The target is an anti-sigma factor antagonist from Streptomyces.

Target sequence: MPFPLPAARCIASVHTHGTGVLVRLCGEIDLATAPDVTAYLDTLSHAGSGELLIDLRQVEFMDGSGVRLLNRARARARGDGRLRLICTDPVTLRLLRHPSLHLWFEILDHLPPPTVPPRTAA

Starting minibinder: GDEEKLKELKEILKKLEELDLKDPDGFIELRRKETRIGINKDNPEIMEAYNEVDAKQRELFKIFKIQQQ

Here is the predicted structure of the unmutated complex.
């Protein structure tokens, strides 16, 4: 396995996805579960600066702890890395896109094709 | 501090309990306010209020999710 095994019950899977990492979350993300997810995502940031995709489609509920861990992941992805979310739940989307939170997540409604490494300039 | 956080959580709970089920924007506003509160897990009064807010949020989330299908 190219990544450490997740200890968080809210992490369904972790995979390489092109040059980046896909993390699928599940279940309920709240004060009890968010710290383990945050700790795991932090280890991925230390391992590299590639793209991080977080798939929220199997998340049944999240509270402010969930939003805060996503914002932390976005803030840590500055520079050459980036964070994109996959989310289709309209109630969650309205929160994540709320203008007064100024979160400005890049949100997709499907898993994009894997990003291939750039070719050497030719 | 914790005293202010407890007051805010109790206000959010009261507003969630009074929320018009035809008002999804009101629900999202209360969720936005909850997002800003850093929870002190070592304070039992904070944890009790937080758990009550989260129980109500889960209930309303299911209702509004169905309505927005």
């Amino acid at each position: 396995m190219p990544f450490p095994l997740p200890a968080a019950r809210c992490i369904a899977s972790v995979h390489t996805h092109g040059t980046g990492v896909l993390v699928r979350l599940c279940g309920e993300i709240d004060l009890a579960t968010a710290p383990d997810v945050t700790a795991y995502l932090d280890t991925l940031s230390h391992a590299g600066s590639g793209e991080l995709l977080i798939d929220l489609r199997q998340v049944e509920f999240m509270d402010g702890s969930g939003v805060r861990l996503l914002n932390r992941a976005r803030a840590r992805a500055r520079g050459d890395g980036r964070l994109r979310l996959i989310c289709t739940d309209p109630v969650t989307l309205r929160l994540l896109r709320h203008p007064s939170l100024h979160l400005w997540f890049e949100i997709l409604d499907h898993l994009p094709p894997p990003t291939v490494p750039p070719r050497t300039a030719a | 501090g914790d005293e202010e956080k407890l007051k805010e959580l109790k206000e959010i709970l009261k507003k969630l309990e009074e929320l018009d089920l035809k008002d999804p924007d009101g629900f999202i506003e209360l969720r936005r306010k909850e997002t800003r509160i850093g929870i002190n897990k070592d304070n039992p009064e904070i944890m009790e209020a937080y758990n009550e807010v989260d129980a109500k949020q889960r209930e309303l989330f299911k209702i509004f999710k169905i309505q927005q299908q």

None of these binders has been made or tested, so every structure and binding effect here is a prediction.

Assume Y50→I is introduced, replacing a binder tyrosine that rests against target L31 and hydrogen-bonds to its backbone and to target D63. Is binding predicted to drop? Yes, steeply. The variant has no reliable placement on the target, possibly because isoleucine lacks both the ring's reach and its hydroxyl.

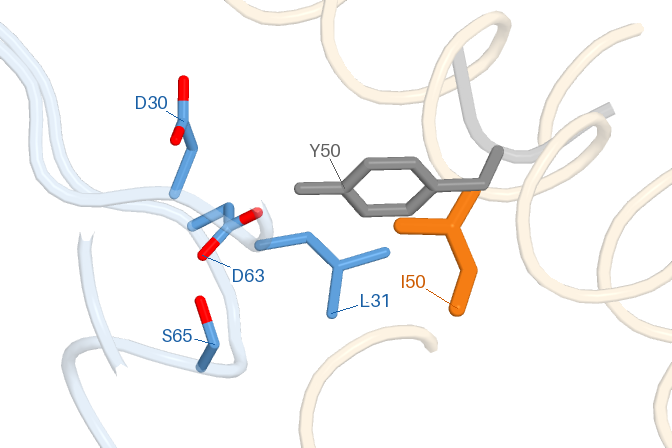
Y50→I, with the old side chain in gray, the new one in orange, and target D30, L31, D63 and S65 in blue. Throughout, dashed lines are the polar contacts of just the one model drawn; the text goes by what most predictions agree on, which may be fewer bonds.

Binder D25 forms a salt bridge with target R94, while binder T35 touches target G64 and V67 and has a backbone hydrogen bond with R68. Would D25→A/T35→F be a stronger or a weaker candidate? Weaker, the prediction suggests. No clear bound arrangement emerges. The lost charge pair or crowding by phenylalanine could each be responsible.

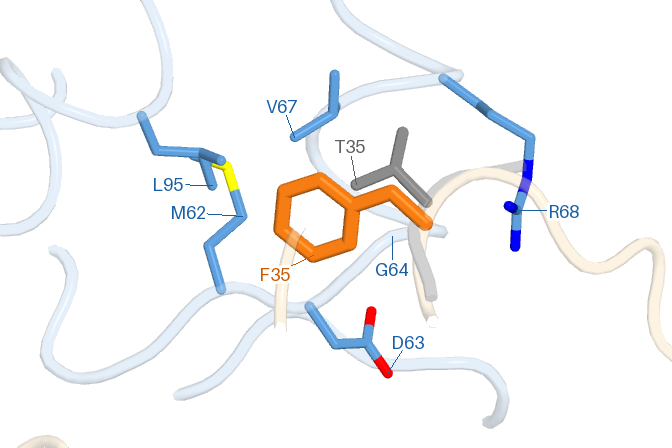
T35→F, with target residues including G64, V67 and R68.

Does E29→Q, which neutralizes a binder glutamate that only grazes target H98, disrupt association? Yes, predicted binding falls, and the binder's position becomes uncertain. So faint a contact does not readily explain the loss.

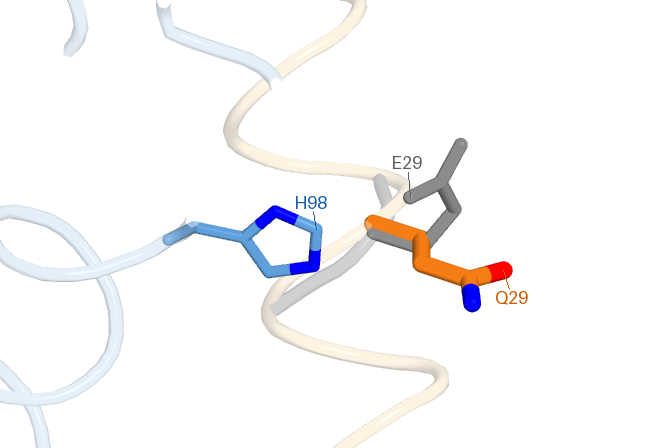
E29→Q beside target H98.

Suppose we make I39→S, at a binder loop residue that leans on target L31. Is binding expected to drop? Yes, it is predicted to weaken. There is no dependable structure to inspect, but small, polar serine probably covers the greasy leucine less well.

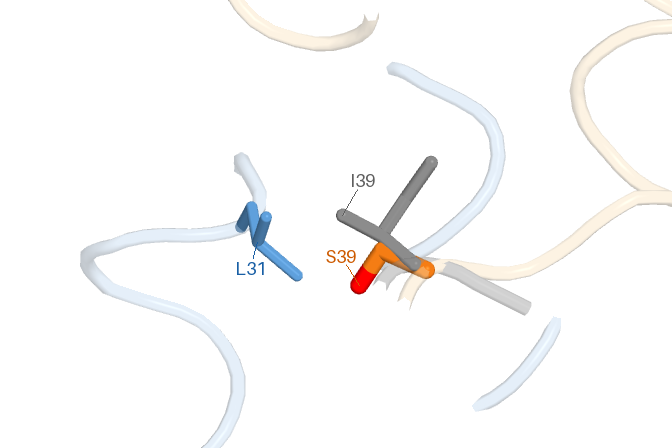
I39→S beside target L31.

Binder P24 lies against target R94, and binder R31 touches target L95 and hydrogen-bonds to the backbone of target M62. Would P24→L/R31→W make a stronger or a weaker candidate? Much stronger, by prediction, and it replaces the starting design as the baseline.

Binder L24 only brushes target V91 and R94, whereas W31 keeps the backbone hydrogen bond and nestles against target M62, D63, V67 and L95. Binder F27, E34 and T35 give up some contact. A broad ring with a hydrogen-bond donor plausibly suits this largely hydrophobic patch, though neither swap is tried alone.

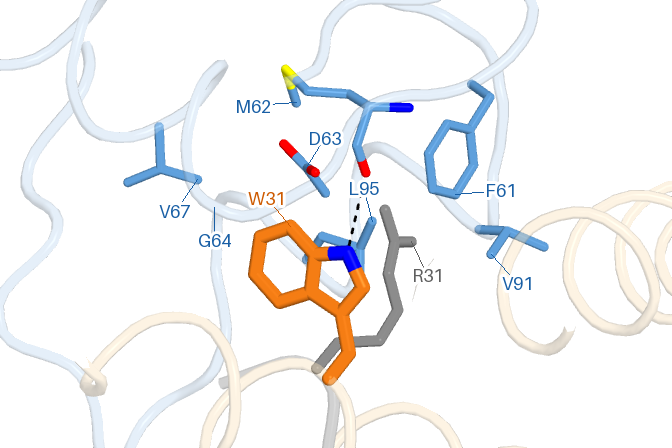
R31→W, with target residues including M62, D63, V67 and L95.

In the new baseline, binder I28 sits against target R94, L95 and H98, and binder Q57 against target F61. Does I28→Q/Q57→R disrupt association? Yes, severely in the prediction, leaving no convincing complex. Losing a hydrophobic side chain on the second helix may hurt, as may adding a long, charged one on the third.

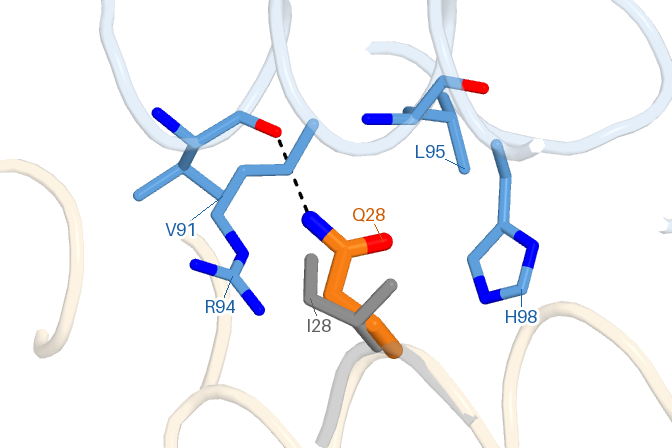
I28→Q, with target V91, R94, L95 and H98.

Assume K65→L is introduced, where the binder's lysine touches target D89 and V91. Is binding predicted to drop? Yes, by a lot. Leucine meets target P90 and V91 but leaves D89, and binder F61 loses touch with target E60. A positive charge likely suits this acidic neighborhood better than a purely hydrophobic group.

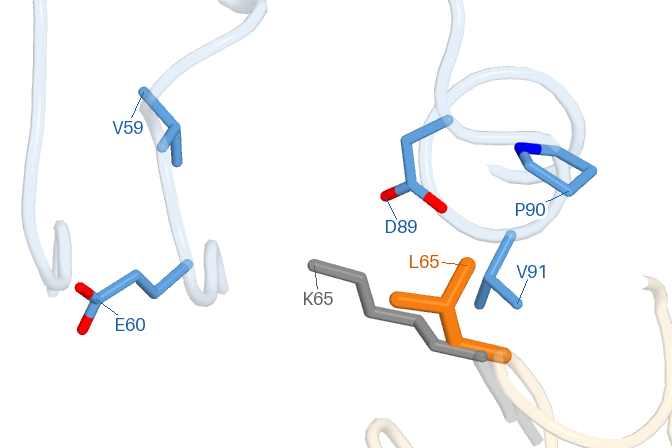
K65→L, with target residues including E60, D89, P90 and V91.

Binder L24 skims target V91 and R94, while binder F61 is seated against the target's E60, F61, V91 and L95. Would L24→Q/F61→G be a stronger or a weaker candidate? Far weaker, the calculation suggests, with no well-defined binding mode. Glycine removes the whole ring and can loosen a helix, which is a plausible cause, although L24→Q may contribute.

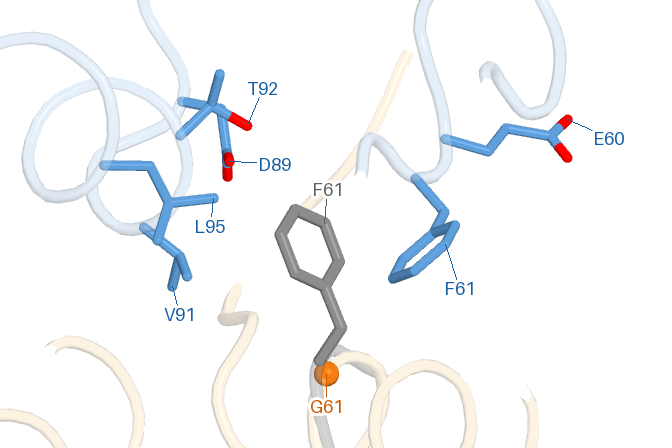
F61→G, with the variant laid onto the earlier design's pose near target E60, F61, V91 and L95.

Binder E29 makes only glancing contact with target H98, and binder I37, in a loop, has no consistent partner. Does E29→R/I37→T disrupt association? Yes, predicted binding falls sharply. R29 holds no lasting contact, and T37 just reaches target R68. Binder T35 and M47 slip off target G64 and L31, respectively. The binder may be sitting differently, but the local contacts hardly explain so large a loss.

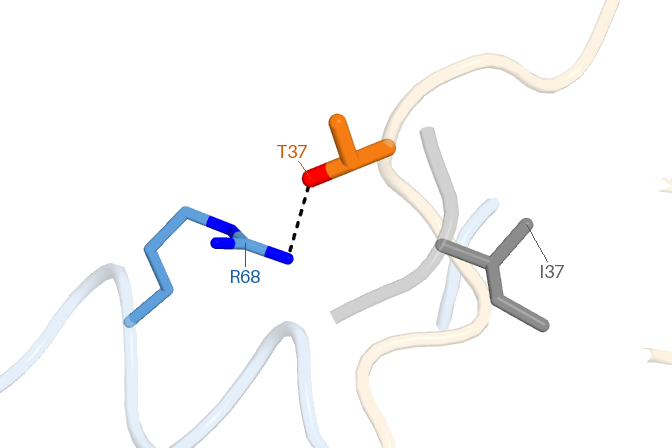
I37→T near target R68, with the old binder laid onto the new pose.

Now take Y50→S/Q57→I, which replaces the binder tyrosine hydrogen-bonded to target L31 and D63 and the glutamine lying on target F61. Is binding predicted to drop? Yes, it is. I57 still meets target F61, but S50 no longer engages the target, and new contacts from binder F27, W31 and E34 do not make up the difference. Together with Y50→I, this suggests the tyrosine matters, without clearing Q57→I.

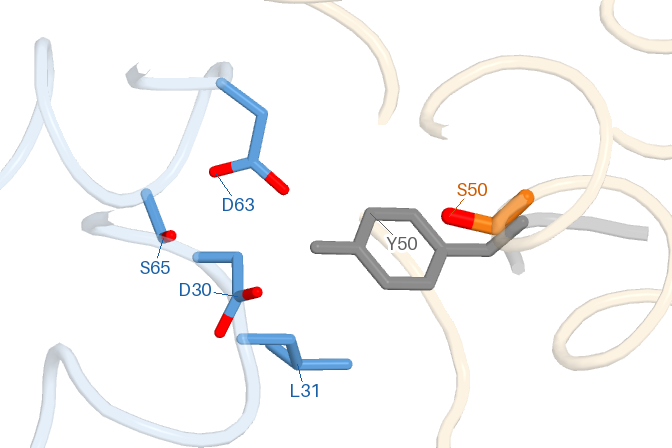
Y50→S, with target D30, L31, D63 and S65.

Would F61→H, changing the binder ring that touches target E60, F61, V91 and L95, give a stronger or a weaker candidate? Stronger, according to the prediction, so H61 joins the baseline. The histidine contacts target F61, D89, V91 and T92 and hydrogen-bonds to D89, which also gains a salt bridge from binder K65. A polar ring seems well matched to a spot where hydrophobic surface meets an acid.

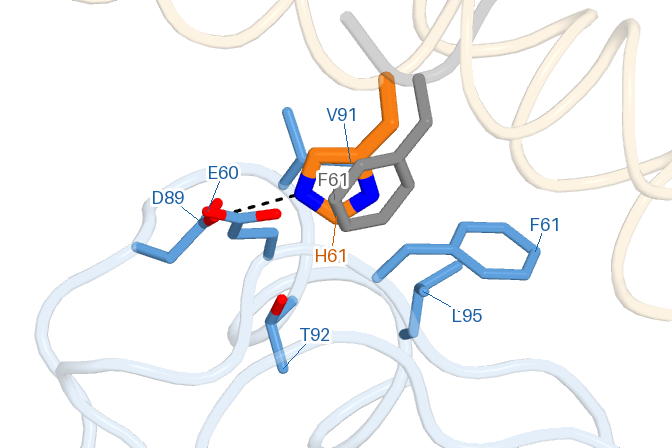
F61→H, with target residues including F61, D89, V91 and T92.

Binder E34 sits close to the like-charged target D63, and binder Q57 still rests on target F61. Does E34→D/Q57→I disrupt association? Yes, the computed loss is large. The shorter D34 only grazes target G64 and R68, while I57 stays on target F61. Binder W31 shifts from target V67 toward V91, and binder F27 and I28 lose hydrophobic contacts. Poorer seating of the second helix may outweigh any relief of repulsion, but the swaps' effects cannot be separated.

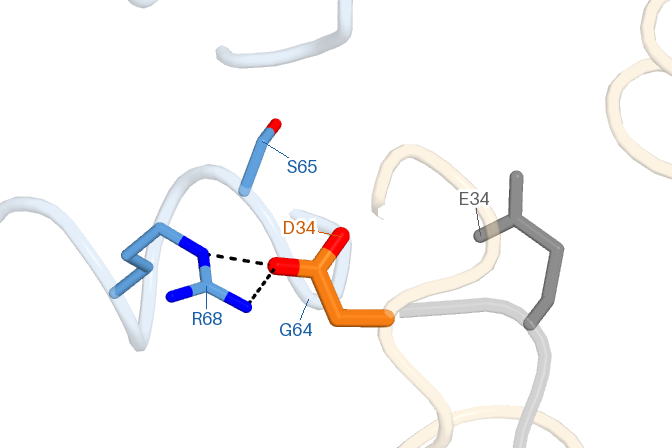
E34→D near target G64, S65 and R68, with the old binder laid onto the new pose.

Suppose R32→Q replaces the binder arginine that lies along target H98 and L101 and hydrogen-bonds to S100. Is binding predicted to drop? No, it is predicted to stay about level, and the baseline keeps R32. Glutamine reproduces those contacts, so a long polar side chain may be enough here, with or without a charge.

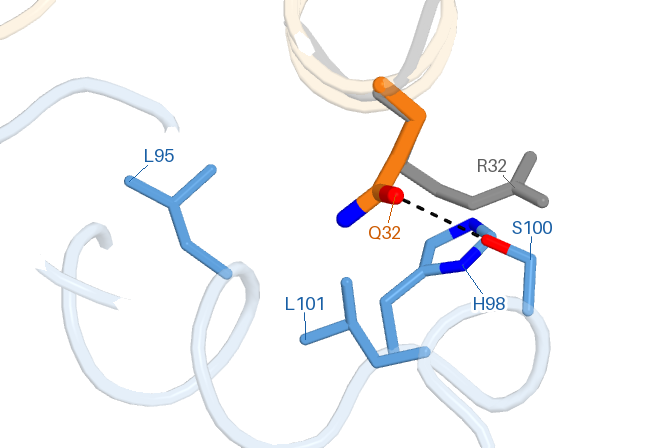
R32→Q, with target L95, H98, S100 and L101.

Binder I28 now rests on target R94 and L95. Would I28→Q alone be a stronger or a weaker candidate? Much weaker, as modelled. Yet glutamine touches target R94, L95 and H98 and hydrogen-bonds to R94, including its backbone. These bonds probably fail to repay the cost of taking an amide out of water and giving up isoleucine's hydrophobic surface.

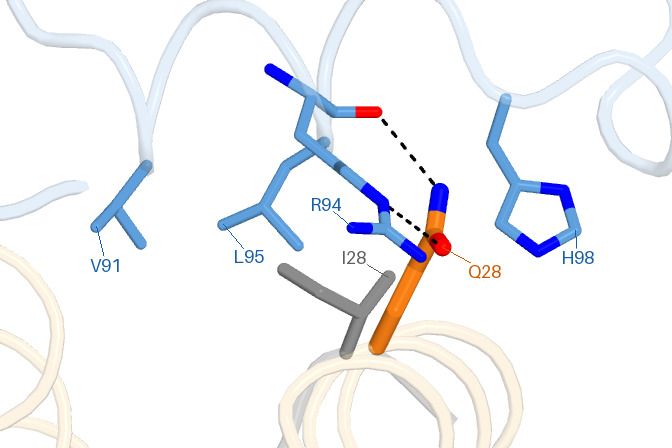
I28→Q beside target V91, R94, L95 and H98.

Binder R58, in the third helix, forms salt bridges with target E28 and D30 and leans on target F61. Does R58→P disrupt association? Yes, predicted binding falls heavily, and no trustworthy complex remains. Proline removes the charge and tends to kink helices, and either effect could be to blame.

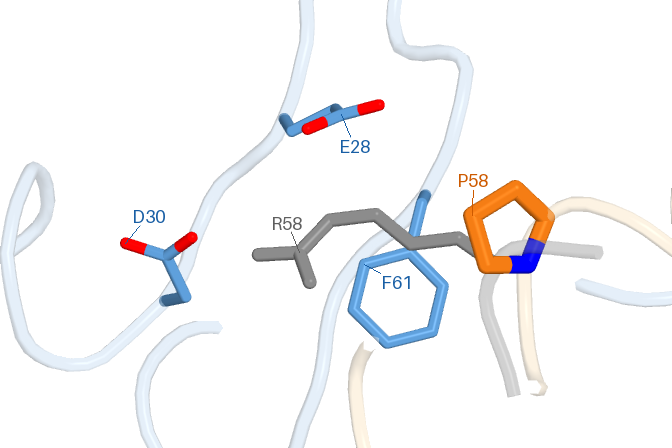
R58→P, with the variant laid onto the earlier design's pose near target E28, D30 and F61.

Assume E29→L is introduced, now that the binder's glutamate hydrogen-bonds to target H98. Is binding predicted to drop? Yes, greatly. Leucine cannot make that bond and scarcely meets H98, while binder W31 and D54 lose contacts elsewhere. Replacing E29 also hurts in baselines without the bond, so its negative charge or a role within the binder may matter too.

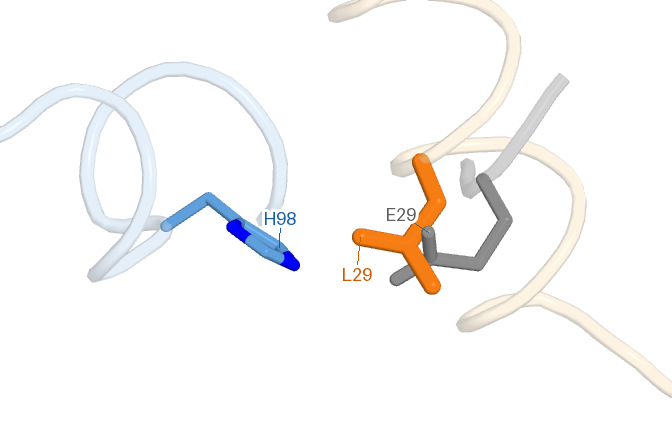
E29→L beside target H98.

Would R36→A, trimming an arginine on the binder's second helix that has no regular target contact, give a stronger or a weaker candidate? Stronger, the prediction says, and A36 is carried into the baseline. Alanine does not engage the target either, so the effect is presumably indirect, perhaps through its preference for helices. Binder W31 gains target V91 and T92 while giving up D63, V67 and its hydrogen bond to M62.

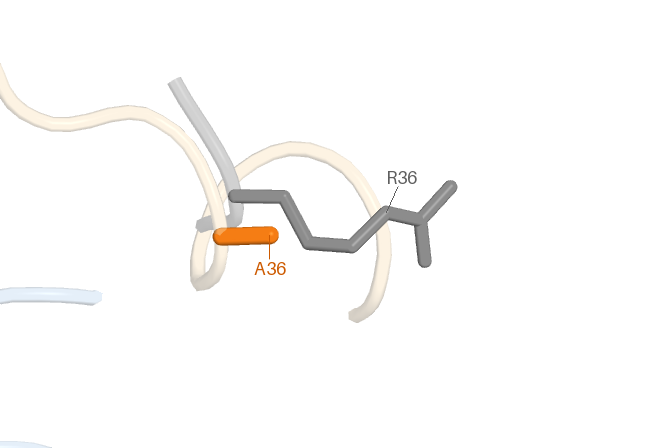
R36→A, with no target residue close enough to be drawn.

Binder H61 hydrogen-bonds to target D89 and touches V91 and T92. Does H61→E disrupt association? Yes, the predicted loss is large, and the binder has no settled position. Glutamate probably repels target D89, and it lacks the ring that both phenylalanine and histidine offer.

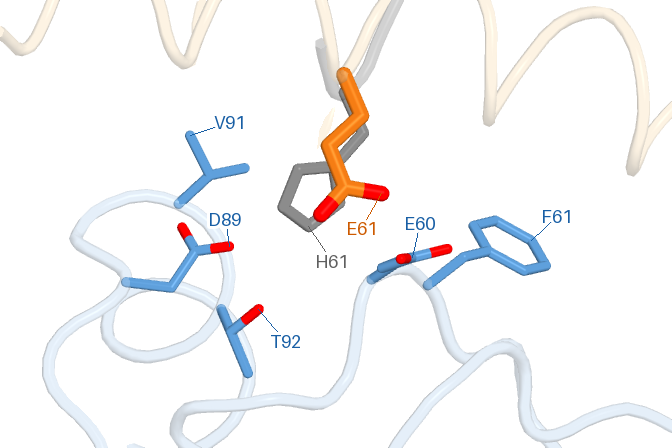
H61→E, with the variant laid onto the earlier design's pose near target E60, D89, V91 and T92.

The best design in the series carries P24→L/R31→W/R36→A/F61→H. It has a confidently modelled interface and is predicted to bind far better than the start.

Final sequence: GDEEKLKELKEILKKLEELDLKDLDGFIELWRKETAIGINKDNPEIMEAYNEVDAKQRELHKIFKIQQQ

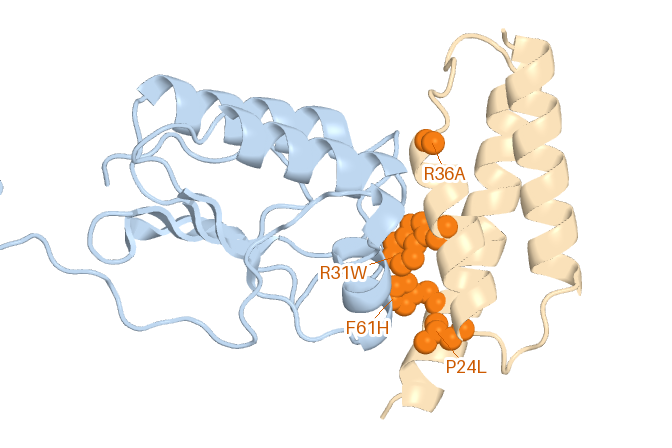
The whole final complex, with the target in pale blue, the binder in pale orange, and side chains that differ from the start as orange spheres.

The predictions favor a binder that covers the target's hydrophobic patches and complements the acids around them. On the binder's second helix, that means hydrophobic I28 against target R94 and L95, and probably a large aromatic at position 31 against target M62, V91 and L95. Binder position 29 does best as glutamate, 32 accepts arginine or glutamine, and 36 prefers alanine to arginine.

Target L31 is best served by the binder's hydrophobic I39 and by Y50, which also hydrogen-bonds to target D63. Further along the binder's third helix, the predictions favor positive R58 facing target E28 and D30, and a hydrogen-bonding ring at 61 with positive K65 facing target D89. They argue against polar replacements at binder positions 28 and 39, smaller side chains at 50, proline at 58, an acid at 61, and trading the charge at 65 for a hydrophobic group.